# Fitting a nanobody to 24-methylenesterol C-methyltransferase 2

How do you hold on to a surface where aromatic rings sit among acids and bases? A binder has to cover the rings without stranding a charge away from water. That is the problem at our site on 24-methylenesterol C-methyltransferase 2, which spans helices, strands and loops.

Here is the target: MKQSDYYAASREAAVYPHLRQAVDLVAANAGNIAVDVGCGAGRNTRFLLQRGFVVHAYDNNPEALEHTRALGNQPQLFTACSSFESFDYPQAALITASSSLFFCQAQHFDEAWRRIVQALRTGGIFCGHFMGPMDSWVQLERRDLSVHDRAQTEQLFDGFELLDLYEYNQPGKTLLGRSKHWHTYSVLARKTAQGLPASTGSLRR

And here is the starting nanobody: QLQLVESGGGLVQAGGSMRLSCAASRNIKFFVMGWHRQAPGKQRELVAKIIDGSTYYADSVKGRFTISRDNTKNTVYLQMNSLKVEDTAVYYCAAFESDLEREYWGQGTQVTVSS

In silico complex, binder last:
Amino acid sequence: MKQSDYYAASREAAVYPHLRQAVDLVAANAGNIAVDVGCGAGRNTRFLLQRGFVVHAYDNNPEALEHTRALGNQPQLFTACSSFESFDYPQAALITASSSLFFCQAQHFDEAWRRIVQALRTGGIFCGHFMGPMDSWVQLERRDLSVHDRAQTEQLFDGFELLDLYEYNQPGKTLLGRSKHWHTYSVLARKTAQGLPASTGSLRR
Amino acid sequence: QLQLVESGGGLVQAGGSMRLSCAASRNIKFFVMGWHRQAPGKQRELVAKIIDGSTYYADSVKGRFTISRDNTKNTVYLQMNSLKVEDTAVYYCAAFESDLEREYWGQGTQVTVSS
Repeated sequence: MKQSDYYAASREAAVYPHLRQAVDLVAANAGNIAVDVGCGAGRNTRFLLQRGFVVHAYDNNPEALEHTRALGNQPQLFTACSSFESFDYPQAALITASSSLFFCQAQHFDEAWRRIVQALRTGGIFCGHFMGPMDSWVQLERRDLSVHDRAQTEQLFDGFELLDLYEYNQPGKTLLGRSKHWHTYSVLARKTAQGLPASTGSLRR
Repeated sequence: QLQLVESGGGLVQAGGSMRLSCAASRNIKFFVMGWHRQAPGKQRELVAKIIDGSTYYADSVKGRFTISRDNTKNTVYLQMNSLKVEDTAVYYCAAFESDLEREYWGQGTQVTVSS
């Protein structure tokens, strides 16, 4: 059934590429708990459930959560309506924040990030997007965004091994089809017990 | 940044074959990669996609075109056989990044099929 294989692959095509990579990097002894930060209607949550994770998915939009809640039940799926800085993060092997975390208000970002980093197990994987300063929403001076340039993005990952980082800095579309200039960084990183890359792996040293 | 550069286009007679290449500036293993084409006066249309080992082809090219990739070379190929005049178009390589519709596009390469 070759076309049914295509339909399954098409559904996965919308899944965040760093998340598709991340699930292969989680060590067997790290456990199977994953957090989908700002899960929306649950595209990445569905993928994680299909890969055998116990998923904790949250968003602050209750309408989107109805779609995500329909993907499963406890004990495999836990959903919550919450903000980034107030969510009760479980200890997790994998945390993903696809196109979500930069919607955290700047005044709350440090607390949200601290909670995420603390919840991630040593050896666990983070993957997510961060918004850069050339994004058209930043150029319109939206005050509800957390913005990080490349150096600031890399600095958030003190205590991690950076496995990959790529930039999108060009025109694209929003989910509603409107054109805008996107500037984002996508990061894939493993949490370490020590300050990598700044302490042991820096190529600039 | 992910950059895509197509090559291999040109003039070919109907019934002939041609292989297009798309070189990526970085690892493309976990991206959806595809080929699109735009004929004069028409909208751009999907020709083929590949994710992992799964492939999709538009009906108009099924059985004649084959998409493949070599992740060690960060390259995607389109093998085009039994070419027809209606295959004449600019062919674009594309990569798909997340549900925010952030897509990477090459500059395109012209394929012209003469009768």

Every structure and outcome here is computed, and none is measured in an assay. Numbering is sequential along each chain, with no antibody scheme. Each round alters the running best, initially the starting nanobody.

## Round 1: I51Q and D99R

In the binder's CDR2 loop, Ile51 rests against target Ala9, Ala13 and Arg20, while Asp99 in CDR3 forms a salt bridge with target Arg43. We examine predicted binding, and the result is a loss relative to the running best. No reliable pose emerges. Arginine may repel Arg43, though either change could be responsible.

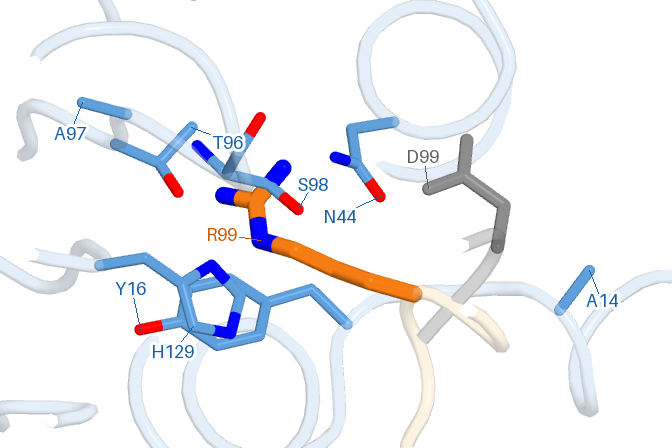
D99R is laid onto the earlier pose near target Tyr16 and His129, with the old side chain gray, the new one orange and target residues blue. Throughout, dashed lines are the polar contacts of just the one model drawn; the text counts only contacts that most of the models share.

## Round 2: F30Y and Y56D

Phe30 in CDR1 lies against target Pro17, Arg20 and Gln21, and Tyr56 in CDR2 against target Tyr6. This variant should bind less tightly than the running best. Its placement is uncertain, but losing the ring beside Tyr6 is a plausible cost.

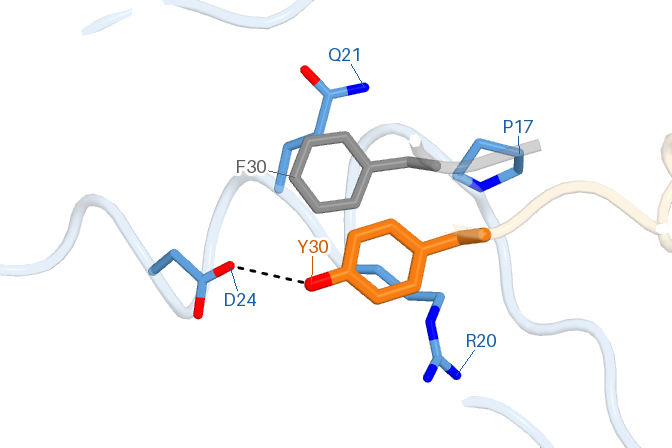
F30Y appears with target Pro17, Arg20, Gln21 and Asp24.

## Round 3: R102F and E103D

In CDR3, Arg102 lies against target Tyr168 and Trp182 and hydrogen-bonds to Thr184, while Glu103 bonds through its backbone to target Tyr168. With these changes, the predicted interaction is undermined. We get no dependable pose, but phenylalanine cannot replace arginine's hydrogen bond, which may matter.

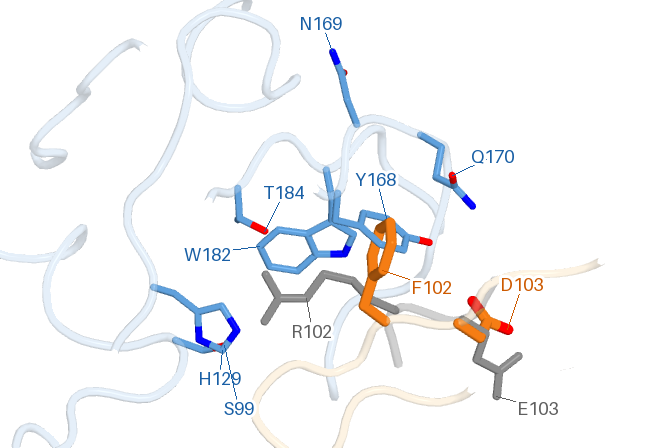
R102F and E103D are laid onto the earlier pose near target Tyr168, Trp182 and Thr184.

## Round 4: F96L, L100W and R102L

Still in CDR3, Phe96 grazes target Pro17, Leu100 touches target Ser99 and Trp182, and Arg102 meets target Tyr168, Trp182 and Thr184. Per the model, binding moves downward from the running best. The new contacts are unclear, though removing the arginine is again a suspect.

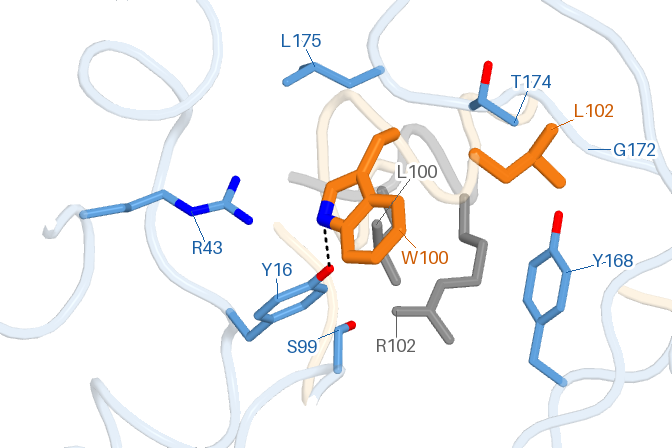
L100W and R102L appear with target Ser99, Tyr168 and Leu175.

## Round 5: R26F and F30V

In CDR1, Arg26 pairs with target Asp164 and leans on Tyr166, while Phe30 covers the target helix around Arg20. When we examine computed binding, we find a loss against the running best. No pose is convincing. Giving up a salt bridge or shrinking the helix contact could each hurt.

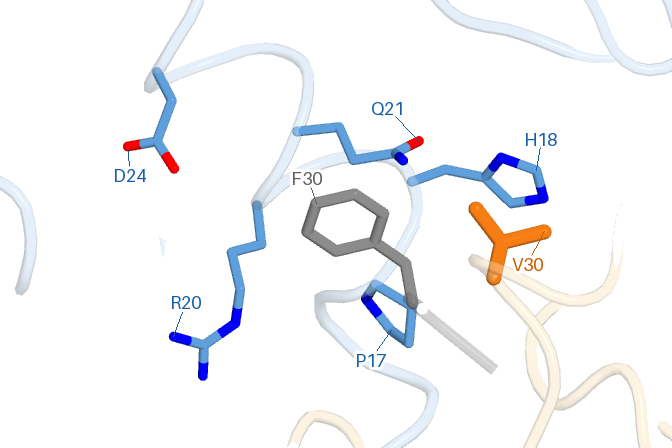
F30V appears with target Pro17, Arg20 and Gln21.

## Round 6: K49D, E97R and S98T

Lys49 in CDR2 touches target Tyr6. In CDR3, Glu97 hydrogen-bonds to target His129 and Tyr166, and Ser98 brushes target Ala14 and Pro17. The variant should hold the target less tightly than the running best. Its geometry is unresolved, but the charge reversals seem likelier causes than the added methyl group.

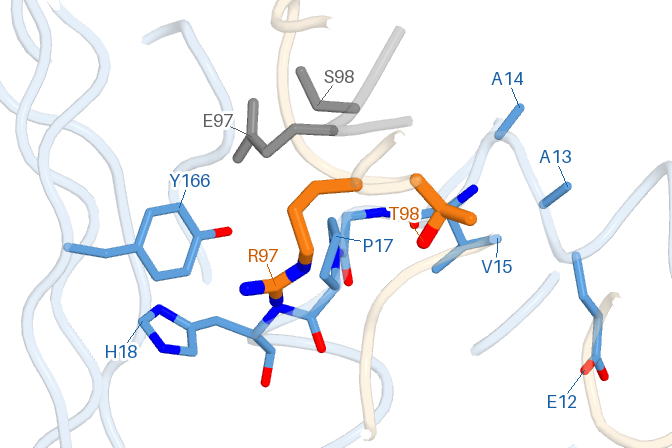
S98T and E97R are laid onto the earlier pose near target Ala14, Pro17 and Tyr166.

## Round 7: I51Y and Y56F

In CDR2, Ile51 sits against target Ala9, Ala13 and Arg20, and Tyr56 against target Tyr6. Owing to these changes, the modelled interaction is weakened. Without a trustworthy pose, we can only suspect that tyrosine crowds the helix or that the deleted hydroxyl matters.

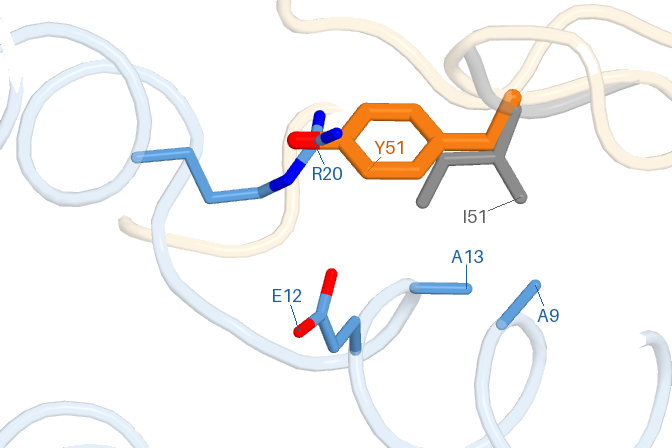
I51Y is laid onto the earlier pose near target Ala9, Ala13 and Arg20.

## Round 8: S98D, L100P and E103P

Along CDR3, Ser98 skims target Ala14 and Pro17, Leu100 meets target Ser99 and Trp182, and the Glu103 backbone bonds to target Tyr168. Predicted binding drops below the running best. No clear pose results. Proline restricts the backbone and lacks an amide hydrogen, so the loop may be distorted.

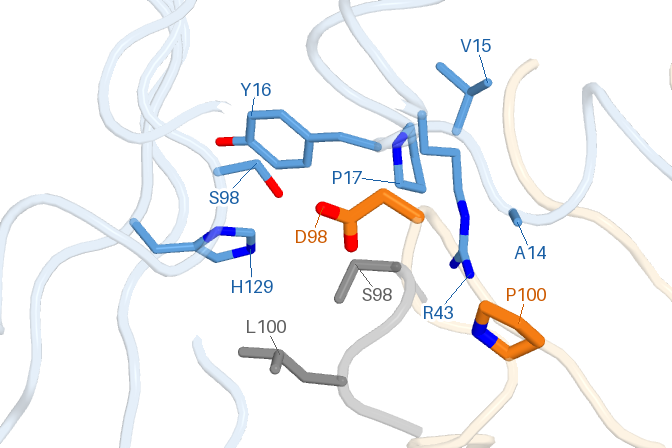
S98D and L100P are laid onto the earlier pose near target Ala14, Pro17 and Arg43.

## Round 9: K49L and L100I

Binder Lys49 rests on target Tyr6, and binder Leu100 on target Ser99 and Trp182. We look at modelled binding, and the result is a loss relative to the running best. The pose is uncertain, and the contacts offer no explanation.

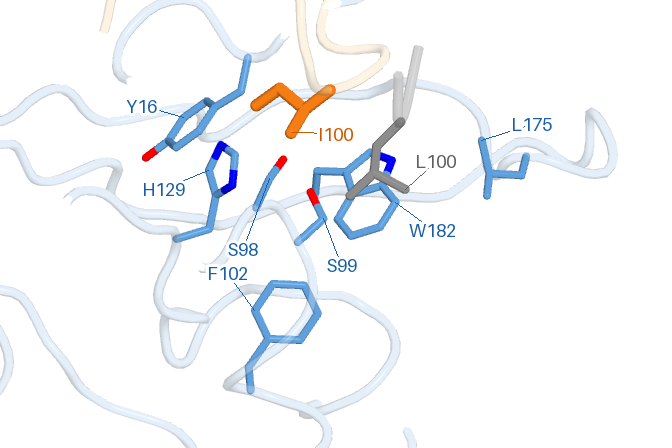
L100I is laid onto the earlier pose near target Ser99 and Trp182.

## Round 10: L100D and Y104D

In CDR3, Leu100 touches target Ser99 and Trp182, and Tyr104 lies against target Tyr168. This variant should bind more tightly than the running best, and we carry both changes forward.

The pose shifts. Asp100 only grazes target Lys173 and Thr174, while Asp104 keeps the Tyr168 contact and hydrogen-bonds to target Tyr166 and Gln170. The binder's Gln1 gains bonds to the target backbone at Glu167 and Asn169, though packing on target Tyr6 and Ala13 is lost. New bonds around the strand may outweigh those losses, but we cannot credit either change alone.

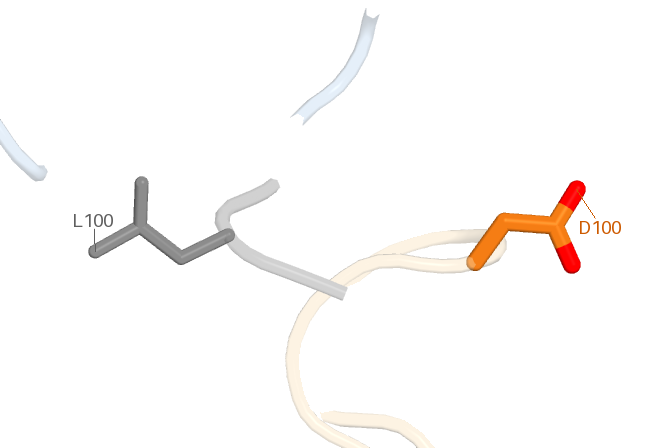
L100D is shown with the old binder laid onto the new pose and no target residue close enough to draw.

## Round 11: R26H and E103I

Binder Arg26 pairs with target Asp164, and the binder's Glu103 backbone now bonds to target Tyr168 and Gln170. With these changes, the predicted interaction is severely undermined. No reliable pose appears. Histidine, shorter and mostly neutral, probably cannot keep the salt bridge, and isoleucine may add its own cost.

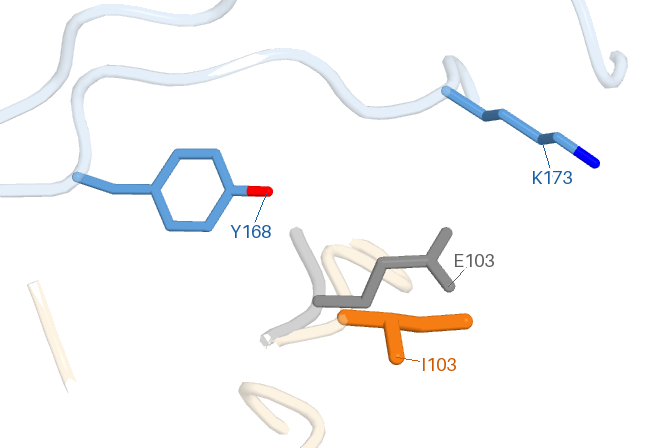
E103I is laid onto the earlier pose near target Tyr168 and Lys173.

## Round 12: F30L and D99M

Binder Phe30 covers target Pro17, Arg20 and Gln21, while binder Asp99 now only brushes target Ala13, Ala14 and Leu175. Per the model, binding moves far below the running best. The new contacts are unresolved. Perhaps the helix prefers a ring, or the aspartate helps shape CDR3.

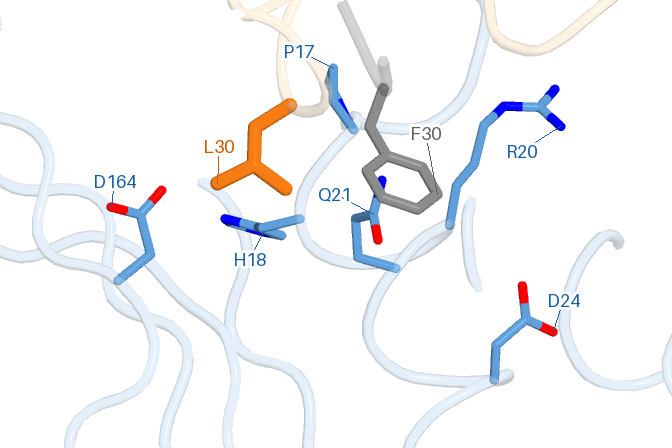
F30L appears with target Pro17, Arg20, Gln21 and Asp24.

## Round 13: D52Y and E103I

Asp52 in CDR2 now just reaches target Arg20, and binder Glu103 makes backbone bonds to target Tyr168 and Gln170. Examining predicted binding, we find a large loss against the running best. There is no dependable pose. E103I recurs from round 11, suggesting that its branched side chain suits this loop poorly, but it is not tested alone.

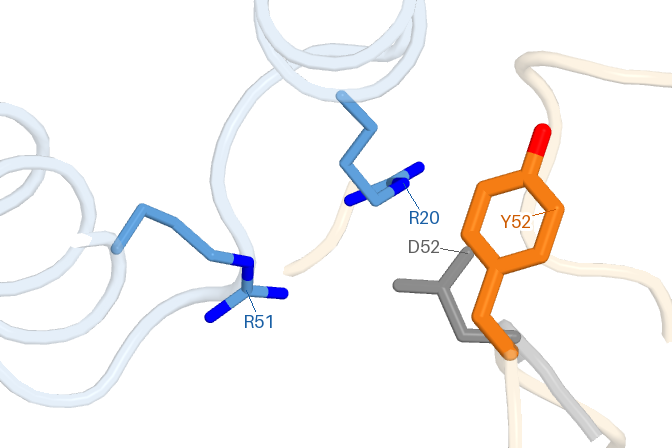
D52Y is laid onto the earlier pose near target Arg20 and Arg51.

## Round 14: F30Y and E103S

Binder Phe30 lies on target Pro17, Arg20 and Gln21, and binder Glu103 holds target Tyr168 and Gln170 through its backbone. This variant should bind more tightly than the running best, and both changes stay.

Tyr30 keeps the packing and adds a hydrogen bond to target Asp24, a natural partner for its hydroxyl. Ser103 preserves the backbone bonds. Either change may help. Looking back, Y56D seems the likelier liability in round 2, although the background differs.

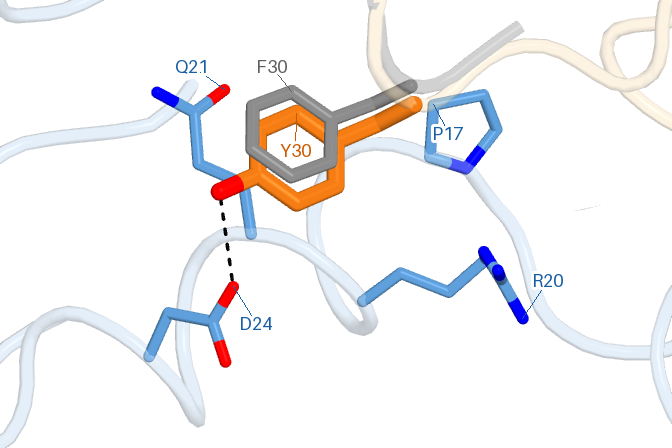
F30Y is shown beside target Pro17, Arg20, Gln21 and Asp24.

## Round 15: F31L and D104Y

Phe31 in CDR1 spans target Pro17 and Tyr166, while binder Asp104 bonds to target Tyr166 and Gln170. Because of these changes, the modelled interaction is greatly weakened. No pose is convincing. Leucine may be too small to bridge helix and strand, though the aspartate's bonds go too.

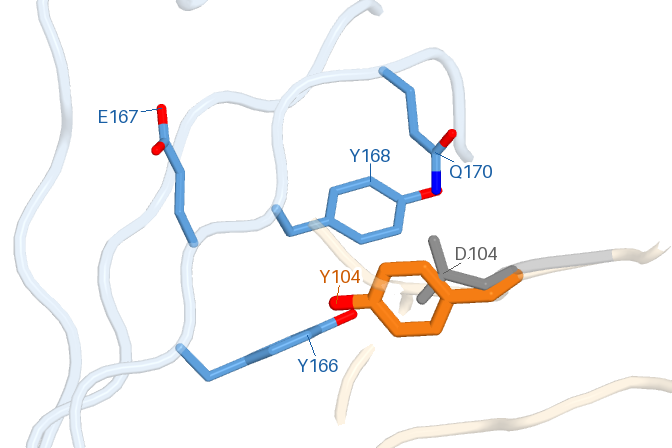
D104Y is laid onto the earlier pose near target Tyr166, Tyr168 and Gln170.

## Round 16: E97W, S98W and E101L

In CDR3, Glu97 hydrogen-bonds to target His129, Ser98 touches target Tyr16, and Glu101 bonds to target Tyr16 and the Lys173 backbone. Computed binding moves downward from the running best.

Both tryptophans settle against target His129, and Leu101 keeps the backbone bond while touching target Lys173, Thr174 and Leu175. The hydrogen bonds to His129 and Tyr16 disappear, and nonpolar bulk apparently does not repay them.

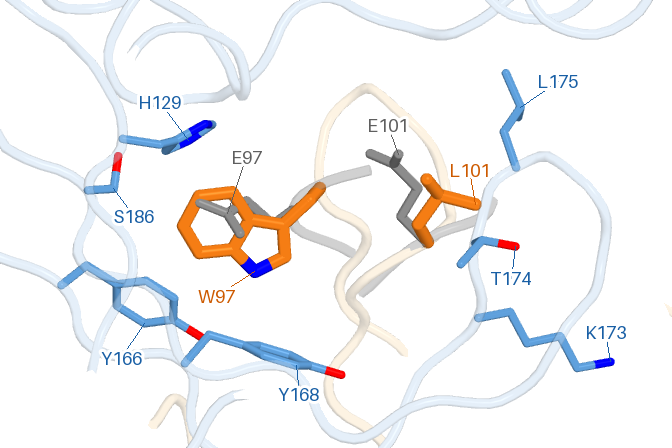
E97W and E101L appear with target His129, Tyr166, Lys173 and Leu175.

## Round 17: V32P, I51L and D104Y

Val32 in CDR1 has no steady target contact, binder Ile51 grazes target Arg20, and binder Asp104 bonds to target Tyr166 and Gln170. We examine predicted binding, and the result is a gain over the running best. All three changes are kept.

Pro32 brushes target Pro17 and may stiffen its own loop. Leu51 fits against target Ala13 and Arg20, and binder Asp52 regains its salt bridge to that arginine. Tyr104, the starting residue again, lies on target Tyr168 and bonds to the Glu167 backbone. A better fit on the helix may explain the gain, but no change is isolated.

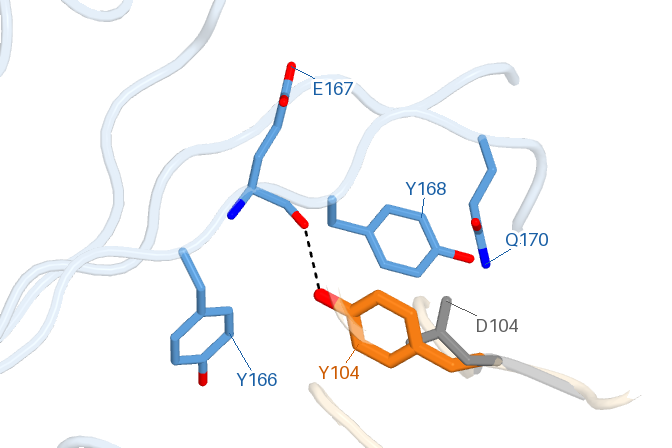
D104Y appears with target Tyr166, Glu167, Tyr168 and Gln170.

## Round 18: F31L, P32V and R102F

On the binder, Phe31 spans target Pro17 and Tyr166, Pro32 skims that same Pro17, and Arg102 hydrogen-bonds to target Ser99 and Thr184. This variant should bind far less tightly than the running best.

Leu31 no longer reaches Tyr166, and Val32 makes no lasting contact. Phe102 touches target Tyr16, Tyr168 and Trp182 but forfeits the hydrogen bonds. F31L and R102F both recur from earlier losses, which makes them the likelier causes.

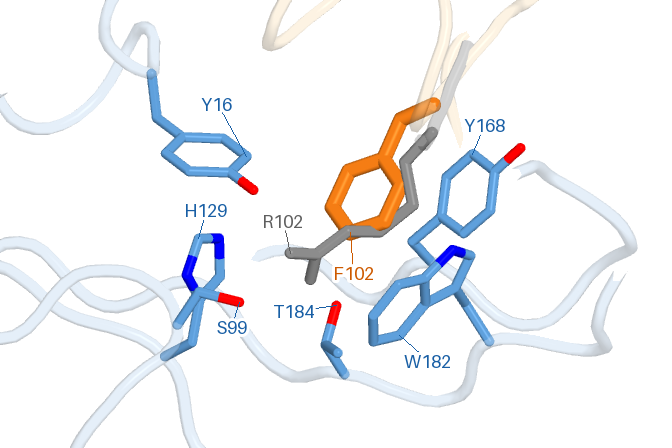
R102F appears with target Ser99, Tyr168, Trp182 and Thr184.

## What this target asks of a binder

The overall best comes from round 17 and is predicted to bind far better than the start. It carries F30Y, V32P, I51L, L100D and E103S.

Here is its sequence: QLQLVESGGGLVQAGGSMRLSCAASRNIKYFPMGWHRQAPGKQRELVAKILDGSTYYADSVKGRFTISRDNTKNTVYLQMNSLKVEDTAVYYCAAFESDDERSYWGQGTQVTVSS

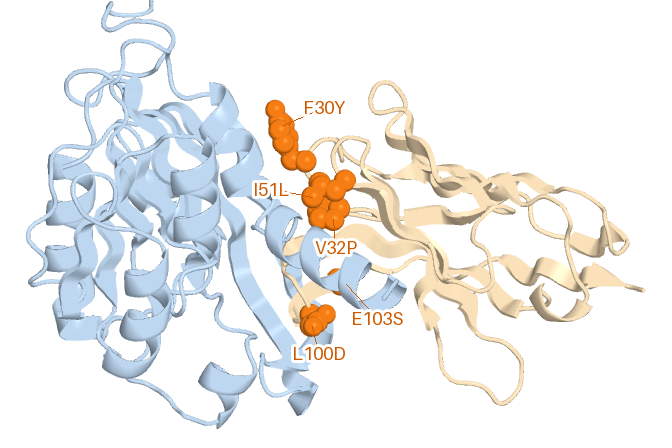
The whole complex shows the target in pale blue and the binder in pale orange, with side chains that differ from the start as orange spheres.

On the helical side, the predictions favor binder tyrosines at 30, reaching target Asp24, and at 56, against target Tyr6. They favor phenylalanine at 31 to span target Pro17 and Tyr166, and an aliphatic residue at 51. Binder Arg26 and Asp52 supply opposite charges for target Asp164 and Arg20.

In CDR3, they favor hydrogen bonding alongside packing: Glu97 for target His129 and Tyr166, and Arg102 for target Ser99 and Thr184. Binder Glu101 and Ser103 anchor the loop through their backbones. Position 104 can meet target Tyr168 with tyrosine or aspartate, depending on the accompanying changes.

The predictions disfavor reversing interface charges, shrinking the CDR1 rings, putting prolines in CDR3, and making binder positions 97, 102 or 103 hydrophobic. Because every round combines changes, each of these preferences remains an inference.